An arginine projecting from a helix marked the binding site, beside a stretch of strands bearing leucine and phenylalanine side chains. The target was a Phage-Barnase-EndoU-ColicinE5/D-RelE like nuclease 3 domain-containing protein from the DPANN group, and the binder was a 120-residue nanobody. All structures and outcomes described here were predictions from a structural model, plausible but unverified by experiment.

Target sequence: MGIIFEVIDKINRKIHLSMERWSHIRQHHPNVEYSEEVRETLLHPDKIIMDEREGVENCFKYFKHKNQKSRFLKVVVRFLNTNGFVLSAHFVRDIR

Starting nanobody: QVQLQESGGGLVQPGGSLRLSCAASGSIFDLLDFGWYRQDPGKGRELVALIFAEGITEYAGSVKGRFTISRDNAKNTVYLEMSSLKPEDTAVYYCNAFVENESSELEEFWGQGTQVTVSS

The two are predicted to dock like this:
């Protein structure tokens, strides 16, 4: 079991994407083609919205070069203390 | 749709051990990610351990090395094995399950909780 990447966000929290979660994303959301799209969204989000679920944050980033209508990548992260785990990622049309 | 029932709580001396169980109903157990939360009176819930459907685990720093989360897919049950218990571990422990639904939204399910008391 391995880690695709680790990043440090703007408030010094470590966020991890595991190989298992990446496989989940690829299986359910194949238009998320590269794990770098997830990494870039965590490092440089256009917006972060706190989810109603405890410890869950949604990070959004626009990808203007995607050949599709849904160009905001939504990355869902669950935090435990200062460690975050990517739960899923998929493209949406609008930030909501 | 999914119902969770915790068991295994009780009174234990400092340094002791307990195993909590979370029995899940329904046909989607293998798809669920699970967490154990705990709550002291007058405080919010604290996430102490996670286990994903794929079997990866993560722990809060305060319990790492002392608690072990596991799952038995044949019994539709998640466990929290707690050792080297401290008075600070006294809390109501809740089982939580979550899954990404067909609309790409996170659904959550909660049990009713089981009391753990660590006292001389």
């Amino acid at each position: 079991m391995g880690i695709i990447f680790e990043v440090i966000d703007k408030i010094n929290r470590k966020i991890h994407l595991s190989m298992e979660r990446w496989s989940h994303i690829r299986q359910h959301h194949p238009n998320v083609e590269y794990s770098e799209e997830v990494r870039e969204t965590l490092l440089h989000p256009d917006k972060i919205i706190m989810d109603e679920r405890e410890g869950v944050e949604n990070c959004f980033k626009y990808f203007k070069h995607k050949n599709q209508k849904s160009r905001f990548l939504k990355v869902v992260v669950r935090f435990l203390n200062t460690n975050g785990f990517v739960l899923s990622a998929h493209f949406v049309r609008d930030i909501r | 749709q999914v119902q969770l029932q915790e068991s295994g709580g009780g009174l234990v001396q400092p340094g002791g051990s307990l195993r909590l169980s979370c029995a899940a109903s329904g046909s989607i157990f293998d798809l669920l990610d699970f967490g154990w939360y705990r709550q002291d009176p007058g405080k919010g819930r604290e996430l102490v351990a996670l286990i994903f459907a794929e079997g990866i685990t993560e722990y809060a720093g305060s319990v790492k090395g002392r608690f072990t989360i596991s799952r038995d897919n044949a019994k539709n049950t998640v466990y929290l094995e707690m050792s080297s218990l401290k008075p600070e571990d006294t809390a109501v422990y809740y089982c939580n399950a979550f899954v990404e639904n067909e609309s790409s939204e996170l659904e959550e399910f909660w049990g009713q909780g089981t009391q753990v008391t660590v006292s001389s």

Residues were numbered sequentially along each chain, not by an antibody scheme. The helical arginine, target Arg21, formed salt bridges with binder Asp33 and Glu54, while the binder's framework met target Arg78 and Leu80. Each candidate was made from, and compared with, the best design so far, called the template.

The first candidate combined F52R in CDR2 with S104R in CDR3. Binder Phe52 had rested on target Arg21, Phe85 and Leu87, and Ser104 on target His90. This was likely a poorer binder than the template, and the model could not place it reliably. Extra positive charge may have suited this arginine-rich site badly.

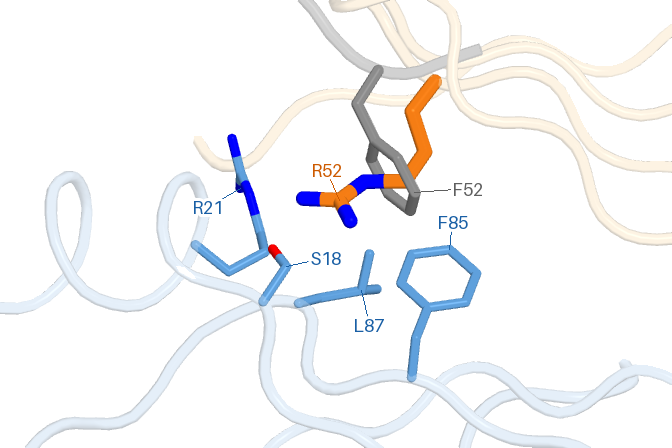
F52R beside target Arg21, Phe85 and Leu87, with the old side chain in gray, the new one in orange and target residues in blue. In every panel, a dashed line is a polar contact in that particular model; some don't hold up in repeat predictions, and the text doesn't count them.

E54Q altered the CDR2 glutamate that met target Glu20 and Arg21, and L106E replaced a CDR3 leucine that held target Arg53 through packing and a backbone hydrogen bond. Once both were introduced, the nanobody became a weaker binder in the model. No dependable pose emerged; removing a salt-bridging charge or a nonpolar contact could each have contributed.

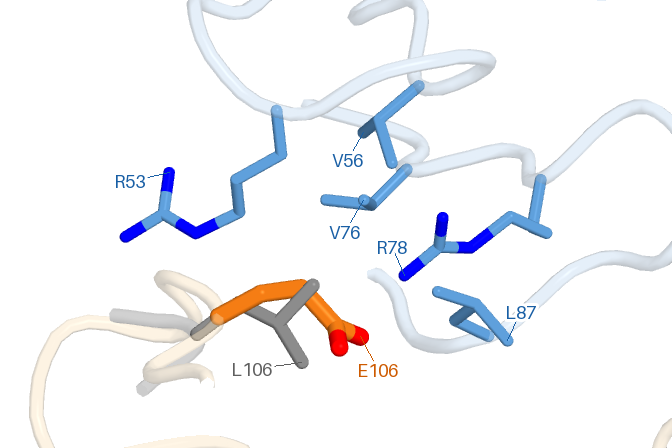
L106E laid onto the earlier design's pose, near target Arg53, Val56, Val76 and Leu87.

E58D shortened a CDR2 side chain lying against target Phe85, and S104G removed the one touching target His90. The predicted interaction was essentially undisturbed, and the template was kept. Binder Asp58 contacted target Leu80 and Phe85 and hydrogen-bonded to Asn83, while binder Glu108 lost its salt bridge to target Arg78. Gains and losses may have cancelled.

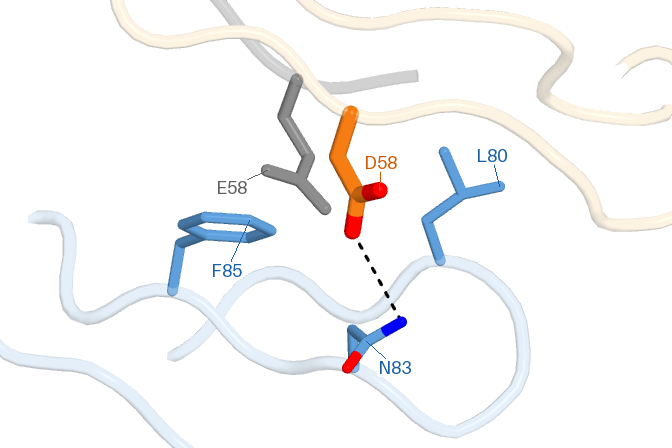
E58D with target Leu80, Asn83 and Phe85.

N96K and L106K placed lysines in CDR3, where Asn96 had grazed target Arg78 and Leu106 had held target Arg53. Introducing them was predicted to lower binding. The binding mode was uncertain, although repulsion from those arginines was a plausible cause.

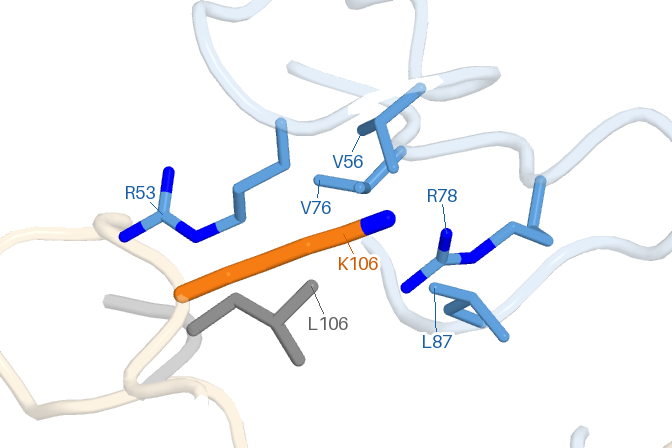
L106K superimposed on the earlier design's pose, with target Arg53, Val56, Val76 and Arg78.

E100Q and E108T neutralized two CDR3 acids. Binder Glu100 had hydrogen-bonded to target His24, His29 and Ser88, and binder Glu108 had touched target Arg53 and paired with Arg78. The variant was expected to show weaker binding than the template. It had no reliable pose, so a cost from lost charge or altered hydrogen bonding remained conjecture.

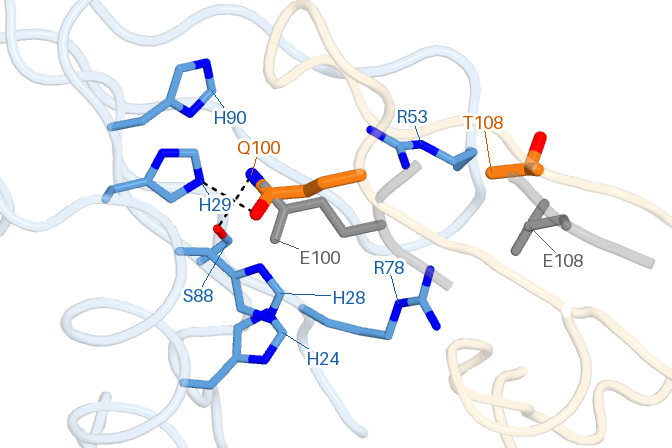
E100Q and E108T among target His24, His29, Arg53, Arg78 and Ser88.

F98Y added a hydroxyl to the CDR3 ring resting on target Leu87, and S104T added a methyl beside target His90. By the model's reckoning, this variant was a weaker binder than the template. No trustworthy contacts were available to explain why.

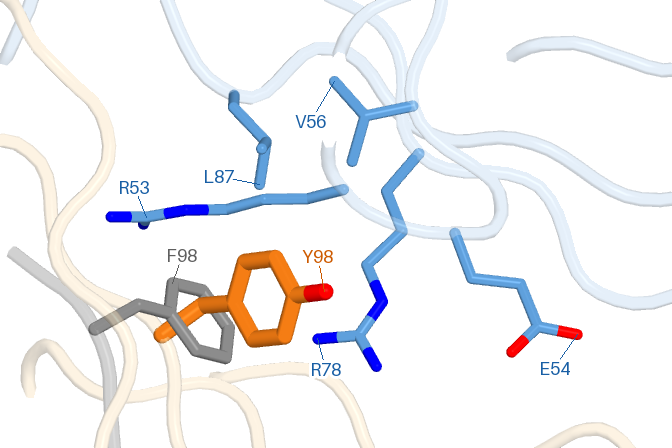
F98Y near target Arg53, Val56, Arg78 and Leu87.

F52L and A53L changed neighbours in CDR2. Phe52 had touched target Arg21, Phe85 and Leu87, whereas Ala53 had no stable partner. The pair gave a far better predicted binder, which became the template. Binder Leu52 kept only target Phe85, and binder Leu53 reached target Glu20 and Arg21. Nearby, binder Glu54 gained a hydrogen bond to target Ser18, and binder Ile56 and Glu58 gained packing on target Phe85 and Leu80, respectively, although the binder's Glu108 salt bridge was lost. Redistributing bulk probably seated the loop better, but neither mutation was tested alone.

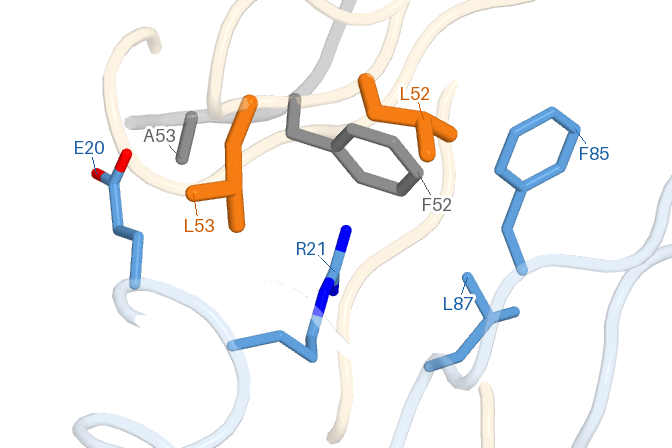
F52L and A53L with target Glu20, Arg21, Phe85 and Leu87.

E58S replaced a glutamate that now lay against target Leu80, Asn83 and Phe85 and hydrogen-bonded to Asn81 and Asn83. Once it was introduced, modelled binding became neither tighter nor weaker, and the template stood. Serine retained the Leu80 and Phe85 contacts without the hydrogen bonds, suggesting that those bonds added little.

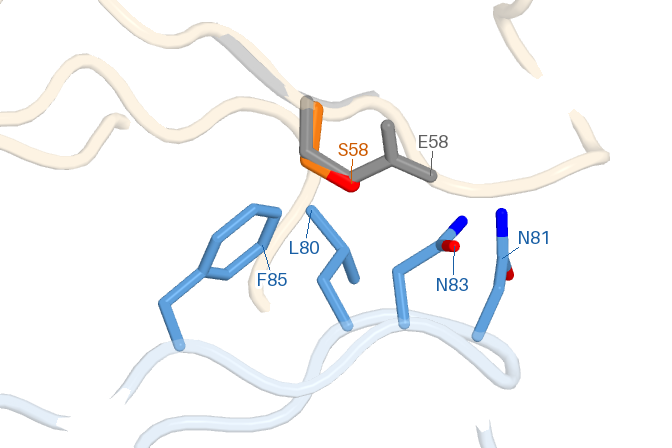
E58S beside target Leu80, Asn81, Asn83 and Phe85.

L106H changed a leucine nestled among target Arg53, Val56, Val76 and Leu87. Due to this mutation, the predicted interaction was undermined. Histidine touched only Arg53, without the backbone hydrogen bond, and binder Glu100 traded its hydrogen bonds to target His29 and Ser88 for a salt bridge with Arg53. Like the charged replacements, a polar ring probably fitted this largely nonpolar patch poorly.

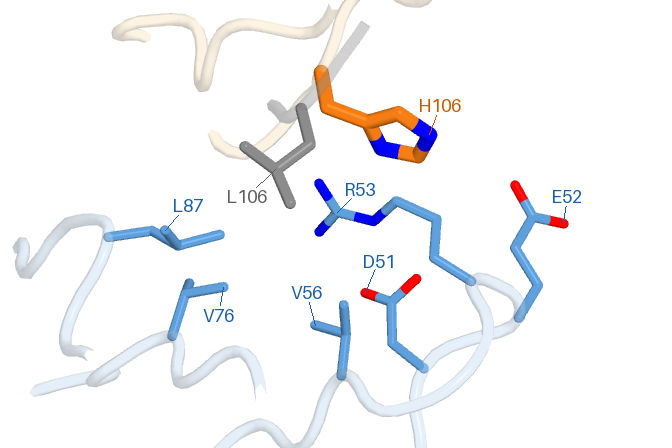
L106H with target Arg53, Val56, Val76 and Leu87.

I56P replaced a CDR2 isoleucine touching target Met1, His16 and Phe85, and S104D changed the serine beside target His90. Introducing both was predicted to lower binding sharply. Binder Asp104 met target His29 and His90, but Pro56 had no lasting contact, and binder Leu53 left target Arg21. Proline may have both removed packing and distorted the loop, though its effect was not isolated.

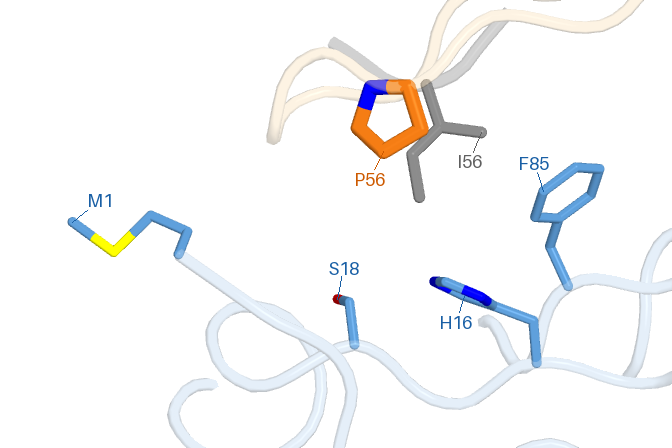
I56P near target Met1, His16, Ser18 and Phe85.

D33A removed the CDR1 carboxylate paired with target Arg21. The variant was expected to show much weaker binding than the template. Alanine made no persistent contact, and binder Leu53 also lost Arg21. New CDR1 contacts with target His24 and His28 did not compensate, suggesting that the salt bridge anchored this region.

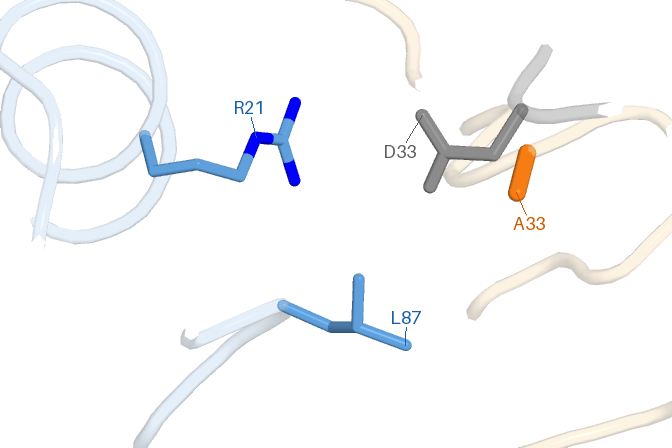
D33A with target Arg21 and Leu87.

F98L replaced the CDR3 phenylalanine, which in this template leaned on target Arg78. By the model's reckoning, the variant was a stronger binder, and it became the template. Binder Leu98 only brushed target Arg53, Val56, Arg78 and Leu87, and binder Leu106 lost its packing against Arg53. The contacts did not explain the gain, although relief of crowding would also fit the earlier tyrosine result.

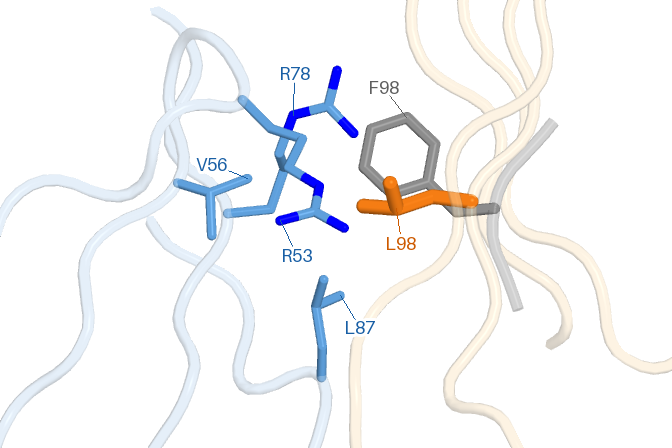
F98L among target Arg53, Val56, Arg78 and Leu87.

E58D was next combined with E100S. Binder Glu58 had contacted target Leu80, Asn81, Asn83 and Phe85, and binder Glu100 had hydrogen-bonded to target His29 and Ser88. The result was likely a poorer binder than the template, according to the model. Asp58 lost the Asn81 bond, while Ser100 merely grazed Ser88. Since position 58 had tolerated shortening before, the loss of Glu100's bonds was the more probable cause.

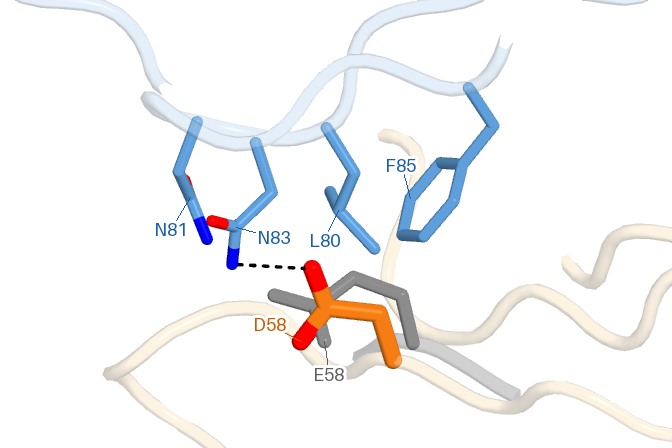
E58D alongside target Leu80, Asn81, Asn83 and Phe85.

L50I and L53F changed CDR2 leucines, the former on target Arg78 and Leu80 and the latter on target Glu20, Arg21 and His24. Once they were introduced, the nanobody became a tighter binder in the model, and both were carried forward. Binder Ile50 additionally reached target Phe85, while binder Phe53 kept target Arg21 and His24. Closer packing on the strands or a ring against the helix could have helped; the two effects were not separated.

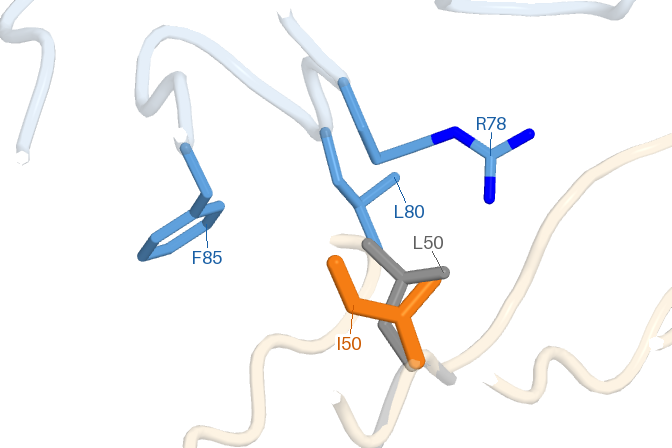
L50I with target Arg78, Leu80 and Phe85.

Y59H altered a CDR2 residue whose backbone hydrogen-bonded to target Asn81, and E108S shortened the side chain lying on target Arg53. The computed interaction was largely undisturbed, and neither mutation was retained. Binder His59 kept the bond, as a backbone contact would allow, and Ser108 scarcely reached Arg53, implying that this packing mattered little.

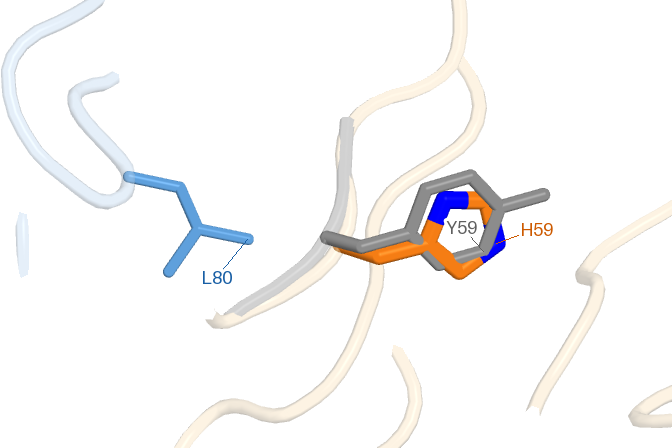
Y59H near target Leu80.

L52W and I56R enlarged two CDR2 residues that both touched target Phe85, with Ile56 also meeting target Met1. Introducing them was predicted to lower binding greatly. Both new side chains still reached Phe85, and binder Arg56 met target Ile3, but binder Ile50 and Glu58 lost Phe85. The added bulk probably displaced these neighbours.

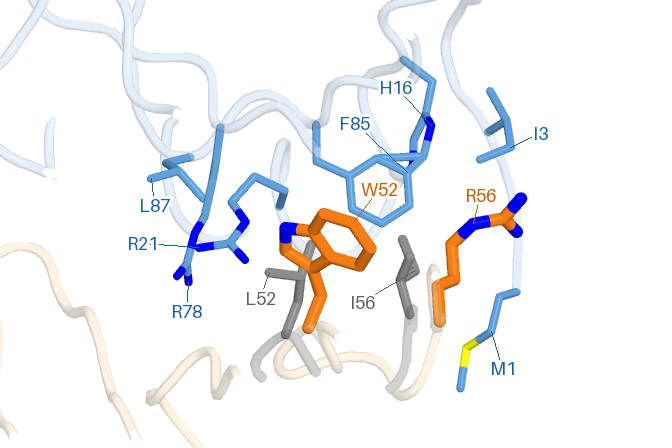
I56R and L52W with target Met1, Ile3, Arg21 and Phe85.

The best design overall carried L50I, F52L, A53F (by way of leucine) and F98L. It was predicted to bind far better than the starting nanobody, with a confidently modelled interface.

Final nanobody: QVQLQESGGGLVQPGGSLRLSCAASGSIFDLLDFGWYRQDPGKGRELVAIILFEGITEYAGSVKGRFTISRDNAKNTVYLEMSSLKPEDTAVYYCNALVENESSELEEFWGQGTQVTVSS

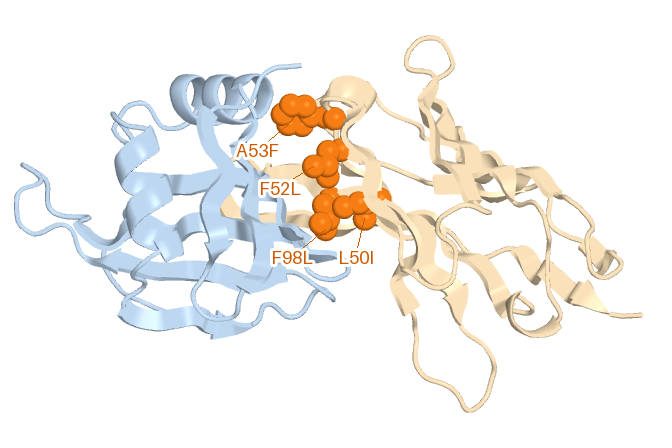
The final complex, with the target in pale blue, the binder in pale orange and side chains that differ from the start as orange spheres.

The predictions favored a binder that held target Arg21 with an acid at position 33, supported by binder Glu54 and a large nonpolar residue at 53. Around target Phe85, they favored medium-sized aliphatic side chains at binder positions 50, 52 and 56, while framework Tyr37 and Leu47, never varied, covered target Arg78. In CDR3, they preferred leucine at 98 and 106, and glutamate at 100 to reach target His29 and Ser88. Binder positions 58, 59, 104 and 108 each accepted at least one smaller residue without evident benefit.

The clearest changes to avoid were removing the Asp33 carboxylate and putting a polar or charged residue at 106. On the less direct evidence of paired mutations, the predictions also disfavored arginine or tryptophan at 52, proline or arginine at 56, loss of the acid at 100, and added positive charge near the target's arginines.